The target was a Bacillota protein containing a type I restriction enzyme R protein N-terminal domain.

Target sequence: MLFRNLANQNVNVPFIIKLLKQLRLPVTTSEFDIQYEIKRILDQNNVEYEKEKVLAPRNRVDFFIYTGDNTGIIIEVKKGKPNRNLVIDQLERYAQFESVLAVILVCDNRVKVPEKINGKTCVSIGLNRLWGVSL

Starting nanobody, numbered sequentially along the chain: QVQLQESGGGLVQPGGSLRLSCAASGSLEGFELLGWYRQDPGKGRELVALIFNQTTIGYAGSVKGRFTISRDNAKNTVYLEMSSLKPEDTAVYYCNADKNLLSPESTEFWGQGTQVTVSS

A model of the two together, with the target as the first chain:
Amino acid sequence: MLFRNLANQNVNVPFIIKLLKQLRLPVTTSEFDIQYEIKRILDQNNVEYEKEKVLAPRNRVDFFIYTGDNTGIIIEVKKGKPNRNLVIDQLERYAQFESVLAVILVCDNRVKVPEKINGKTCVSIGLNRLWGVSL
Amino acid sequence: QVQLQESGGGLVQPGGSLRLSCAASGSLEGFELLGWYRQDPGKGRELVALIFNQTTIGYAGSVKGRFTISRDNAKNTVYLEMSSLKPEDTAVYYCNADKNLLSPESTEFWGQGTQVTVSS
């Protein structure tokens, strides 16, 4: 069922990344305000999501974007310079849920993550890079 | 650099159909993402449809099942076929092409827009 309709899903990972690419936030922006701006962009584009969705005890995600068929794309927001290994452990826990199709990490500075975790797409976005900073 | 020009907009009755075209001044094969946005007065631009890496297609929920995005690489053209049009589809429609979705620099190009008006 799901695989026959994959090409016709409402939103997908590229769709969400394209929306997030519109963010233009100062480096001093708090994590709360980053989440607020993500909410604003999702609302502006009529994307269905739940903020602070609990997948299981001690497994609450910042955003769960509904993709249909009881599945969704996770957005996790980190401010500052998080420990890479701890972040990856967190993403691995989320990727184990059958309801999770993909995980998007949003952070000030991009944190390198595997392209796949538990067979699921994993993408890391650095907010500083969205502001046109040269590599 | 690429220049994008939309065409095919106009006035149509509810339930009607339109085909929008977006002609590019150069090859679109080097672009990761081709898409259509629309702008409703009083709101920001809404992403309506996209093609990622030639094959992965996404739609806004409000248009799924009614709109179809496609591309013709030989003509360097992106299409938006709109059917079962509703008054709420009234907007200026913009073509967008993005070379590298995750680039730290903006790699987007925008068309000028074409008006679609759905009214009885």

All structures and binding effects described here were computed, and none was measured.

In step 1, introducing L33V and I57L into the binder was predicted to improve binding. In CDR1, the smaller V33 still packed against target K18, and in CDR2, L57 kept the backbone hydrogen bond to target N12. These unchanged contacts did not explain the gain. The variant became the incumbent.

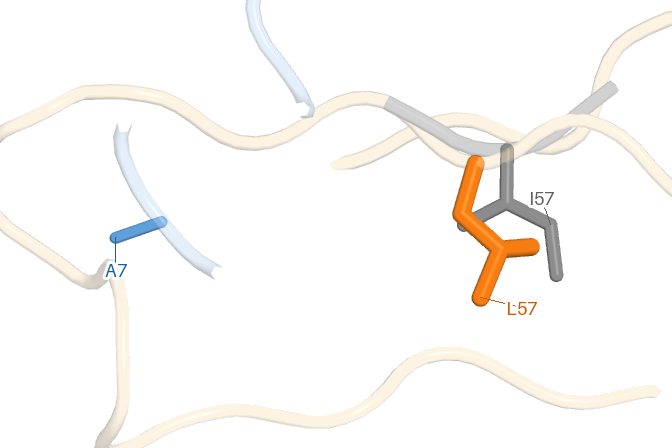
I57L near target A7, with the old side chain in gray, the new one in orange and target residues in blue. Dashes in these pictures mark polar contacts in a single prediction; the text follows the consensus of the predictions, so the two can differ.

In step 2, L57A with S103F rendered the binder more potent in the prediction. A57 preserved the backbone hydrogen bond to target N12, which evidently did not need a large side chain. In CDR3, S103 had grazed target K21, and F103 lightly touched both K21 and R129. Elsewhere, binder Y37 gained packing on target K18, A60 packing on F15, and S106 a hydrogen bond to K21. The broader interface may have helped, though neither swap could be credited alone. Both were carried forward.

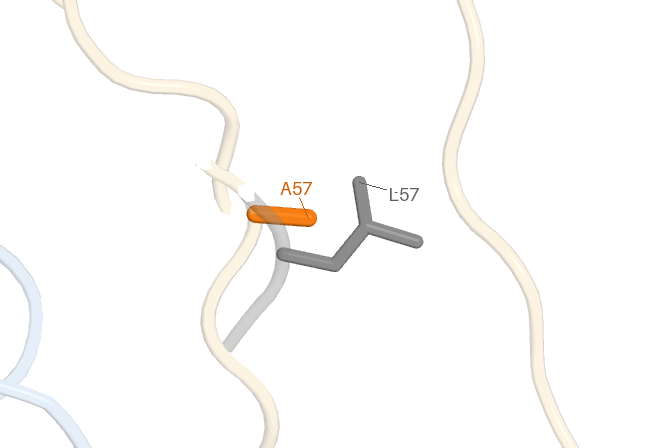
L57A, with no target residue close enough to be drawn.

Under F52I and N100I, in step 3, predicted binding was far worse. In the incumbent, CDR2 residue F52 rested on target P14, and CDR3 residue N100 made a backbone hydrogen bond to target K21. The variant could not be placed reliably on the target, so the loss could not be traced to either contact. The incumbent was retained.

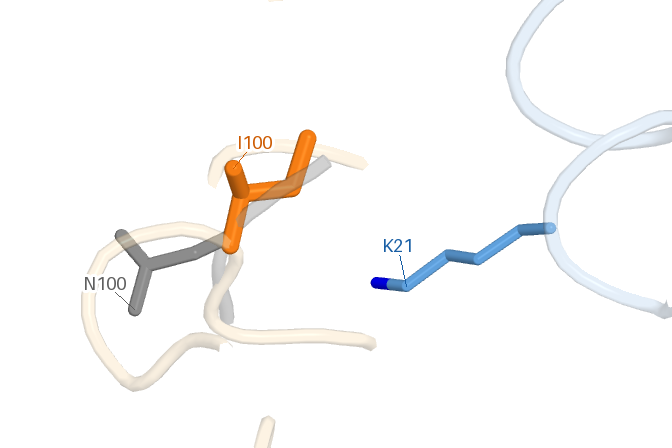
N100I beside target K21, with the variant laid onto the earlier design's pose.

Once G58R and S106L were made in step 4, the binder was expected to grip far more loosely than the incumbent. G58 in CDR2 had only skirted target N10, N12 and F15, whereas R58 packed on F15. L106 could not replace the serine's hydrogen bond to target K21 and made no stable contact. The binder shifted, gaining framework contacts with target Q22 but losing hydrogen bonds to Q44 and N45, possibly to accommodate the arginine. Both swaps were discarded.

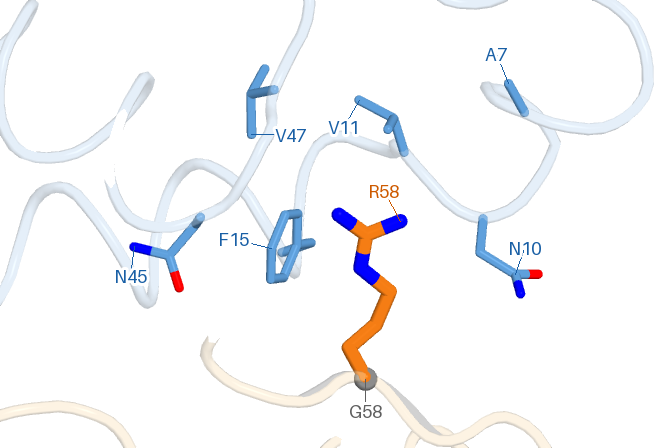
G58R among target A7, N10, V11, F15, N45 and V47, with the old binder laid onto the new pose.

In step 5, N96Y and F103L were predicted to impair binding severely and were not kept. N96 in CDR3 had hydrogen-bonded to target K18, while F103 had only brushed target K21 and R129. No credible complex emerged. A bulky tyrosine may have disrupted the polar contacts around K18, although its effect was not isolated.

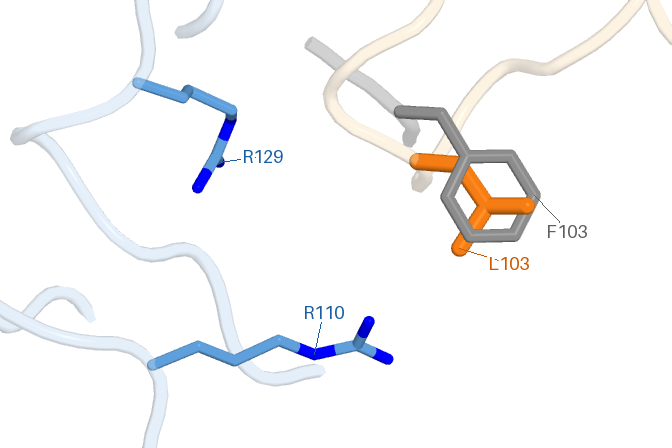
F103L with target R110 and R129.

In step 6, G58D with Y59R rendered the modelled binder far less potent. D58 exchanged the glycine's light contacts for a marginal one with target M1. Y59 had both packed on target N10 and bonded to it backbone to backbone, whereas R59 kept a backbone hydrogen bond without the packing. The pose moved, separating binder L47 from target K18 and L50 from P14. New charges may have been unwelcome beside this largely uncharged patch. The incumbent stood.

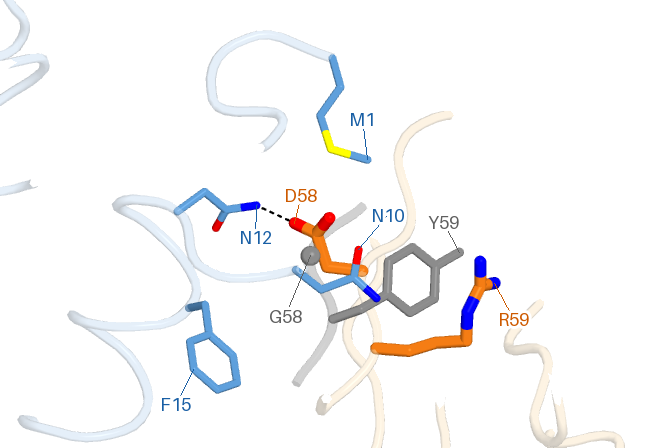
Y59R and G58D with target M1, N10, N12 and F15.

Under Y59Q and E108Y, in step 7, computed binding was worse. Q59 retained the contacts with target N10 and added a backbone-to-backbone hydrogen bond with V11. In CDR3, Y108 packed on target K21 in place of the glutamate's salt bridge to K18. Binder Y37 also lost its packing on K18, and S106 its bond to K21. Removing a negative charge near these lysines was a plausible cause, and the pair was dropped.

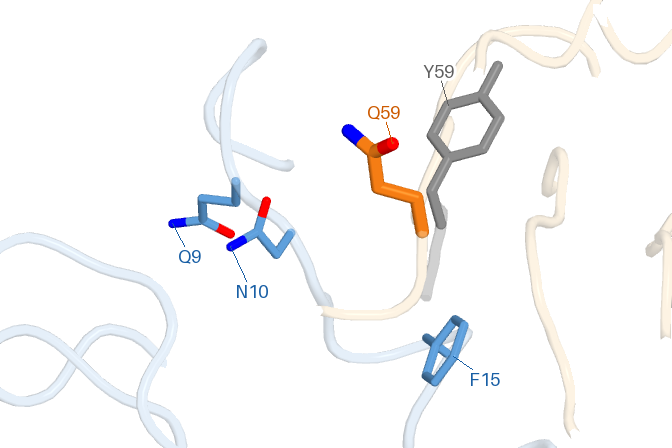
Y59Q with target Q9, N10 and F15.

Once Y59Q and L101Y were made in step 8, the predicted grip was far looser than the incumbent's. This time Q59 lost target N10 and merely grazed F15 and N45. L101 in CDR3 had packed on target P14, I17 and K18, while Y101 kept P14, I17 and a backbone hydrogen bond to K21 but traded K18 for V13. The binder shifted and lost its framework bonds to target Q44 and N45. Because Q59 had held its place in step 7, the larger ring at 101 may have driven the movement. Neither swap was adopted.

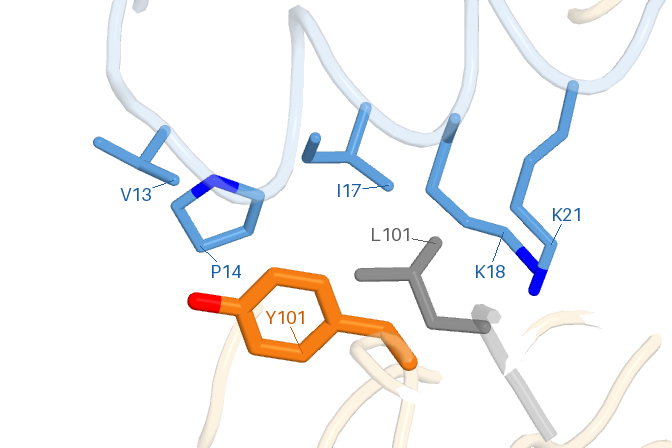
L101Y with target V13, P14, I17, K18 and K21.

Introduced in step 9, L50F and Y59D greatly impaired predicted binding. L50 in CDR2 had lain against target P14, F15 and K18. In a different pose, F50 met V13, P14 and T121 instead, and D59 had no lasting contact with the target. The ring may have fitted the leucine's site poorly, or the aspartate may have released the hold on target N10. The incumbent was unchanged.

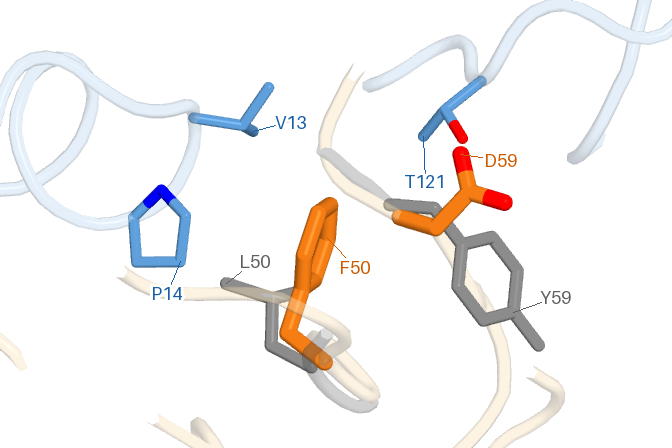
L50F and Y59D with target V13, P14 and T121, the old binder laid onto the new pose.

In step 10, F52L with L102M rendered the binder far less potent by prediction and was rejected. F52 had packed on target P14, and CDR3 residue L102 on target I17. Although both replacements were hydrophobic, no dependable pose was found, and the contacts offered no clear explanation.

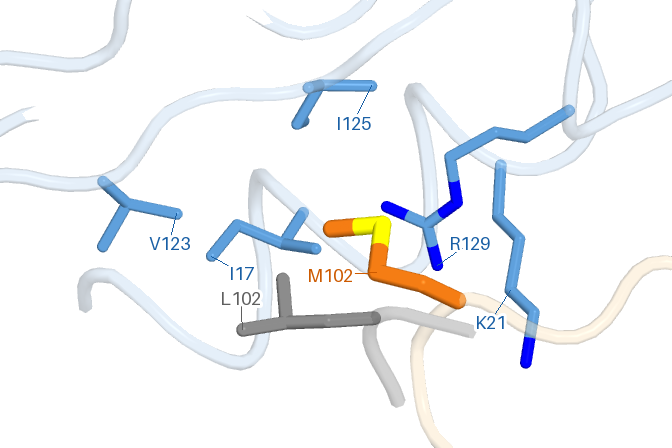
L102M with target I17, K21, V123, I125 and R129, the variant laid onto the earlier design's pose.

Under F52L and L101E, in step 11, modelled binding was far worse, again without a reliable pose. Glutamate put a charge where L101 had covered the nonpolar target residues P14 and I17, which may have been costly despite the nearby lysines. However, F52L was shared with step 10 and could have contributed to both losses. The incumbent remained.

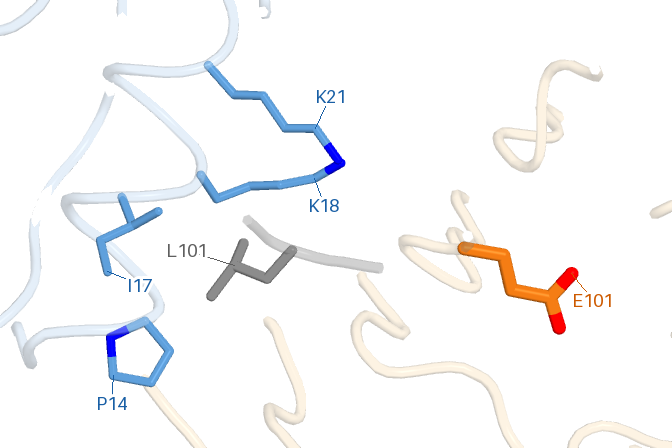
L101E with target P14, I17, K18 and K21, the variant laid onto the earlier design's pose.

Once T56S and G58Q were made in step 12, the binder was expected to hold the target far more loosely than the incumbent did. S56 in CDR2 lost the threonine's faint contact with target N12, and Q58 packed on that residue. The pose shifted, costing binder A57 its bond to N12, L50 its packing on P14 and L47 its packing on K18. New contacts with target Q22, Q44 and R110 apparently did not compensate. As in steps 4 and 6, there may have been too little room for a side chain at 58. The swaps were set aside.

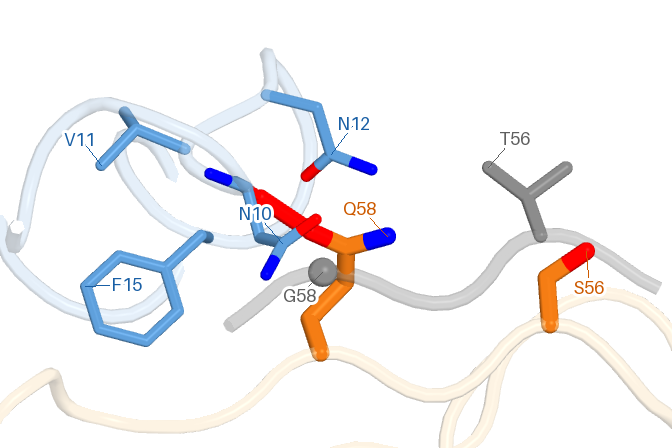
G58Q and T56S with target N10, V11, N12 and F15.

In step 13, introducing F52R and A57L improved predicted binding. R52 only grazed target P14, but L57 now packed on P14 and N12, kept the bond to N12 and added a backbone-to-backbone bond with N10. The pose shifted, and binder L47, Y59 and G61 formed backbone hydrogen bonds to target Q22, N10 and N45, respectively. Binder V33 and Y37 left target K18, and R45 left Q44. Leucine may have taken over the phenylalanine's role against P14, although the swaps were not tested separately. This variant became the incumbent.

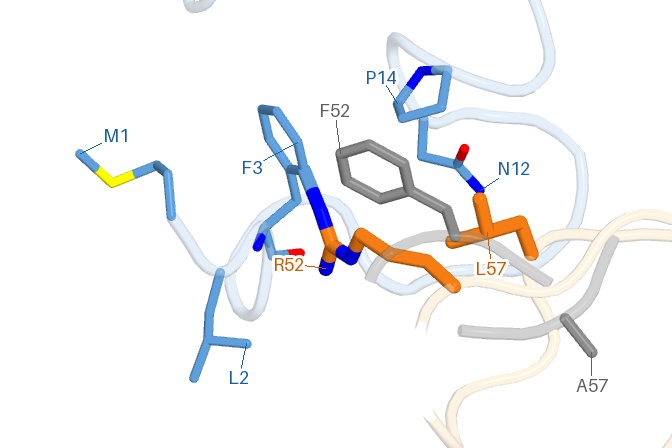
A57L and F52R with target M1, L2, F3, N12 and P14, the old binder laid onto the new pose.

In step 14, T56V with D98I rendered the binder far less potent in the computation, leaving no trustworthy pose. T56 had only lightly touched target A7 and Q9, whereas D98 in CDR3 had packed on target K18 and formed a salt bridge with it. Isoleucine could not supply that charge, which was the likelier cause of the loss. The incumbent was kept.

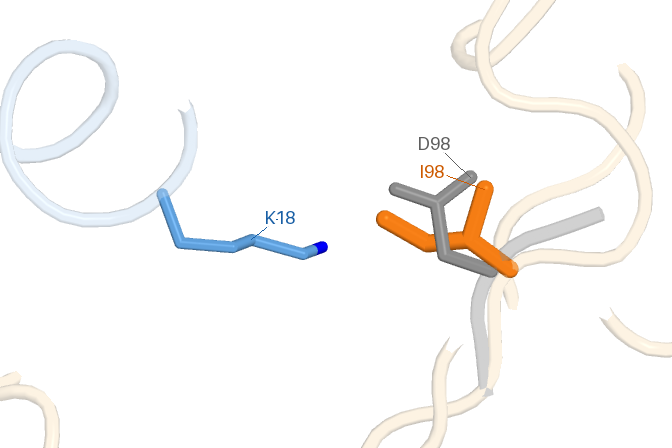
D98I beside target K18, with the variant laid onto the earlier design's pose.

Under L50K and Y59V, in step 15, predicted binding was far worse, and the complex could not be modelled with confidence. L50 had packed on target P14, F15 and K18, so lysine would have brought a positive charge to nonpolar residues and another lysine. Valine removed the ring of Y59, which had packed on target Q9 while its residue made a backbone hydrogen bond to N10. Either change could have been responsible, and neither was retained.

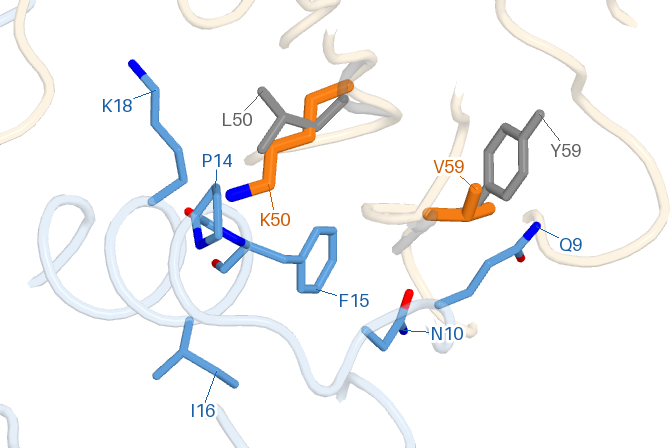
L50K and Y59V with target Q9, N10, P14, F15, I16 and K18, the variant laid onto the earlier design's pose.

The best design was that of step 13, which differed from the start by L33V, F52R, I57L and S103F. It had a confidently modelled interface and was predicted to bind far better than the starting nanobody.

Final sequence: QVQLQESGGGLVQPGGSLRLSCAASGSLEGFEVLGWYRQDPGKGRELVALIRNQTTLGYAGSVKGRFTISRDNAKNTVYLEMSSLKPEDTAVYYCNADKNLLFPESTEFWGQGTQVTVSS

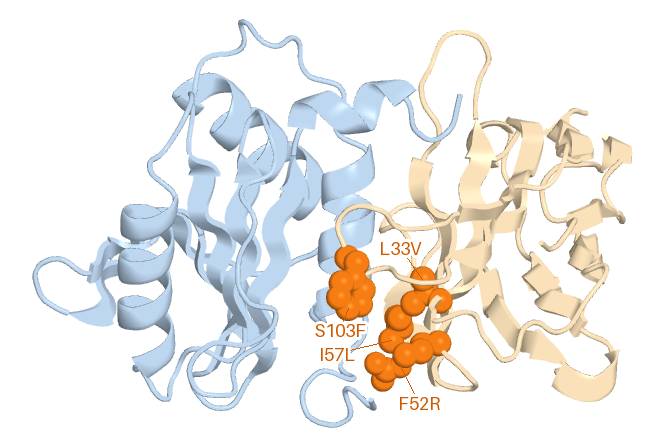
The final complex, with the target in pale blue, the binder in pale orange and the side chains that differ from the start as orange spheres.

Overall, the predictions favored a binder that covered target P14, F15, I17 and K18 with medium-sized aliphatic side chains, here L47, L50, L57 and L101. They also favored polar and acidic partners for the charged tip of K18, namely a hydrogen bond from binder N96 and salt bridges from D98 and E108. Binder L57 and Y59 held the target's Q9, N10 and N12 through backbone hydrogen bonds and packing, with glycine preferred between them at 58. In CDR3, F103 and P104 packed on target E115 and R110, and E105 paired with R129.

Designs fared worse when they placed an aromatic or charged residue at binder position 50 or 101, added a side chain at 58, replaced Y59, or removed a polar partner of target K18. Position 52 accepted arginine alongside L57, whereas variants with isoleucine or leucine there, alongside A57, did poorly. Because every step combined two swaps, these preferences remained inferences about the individual positions.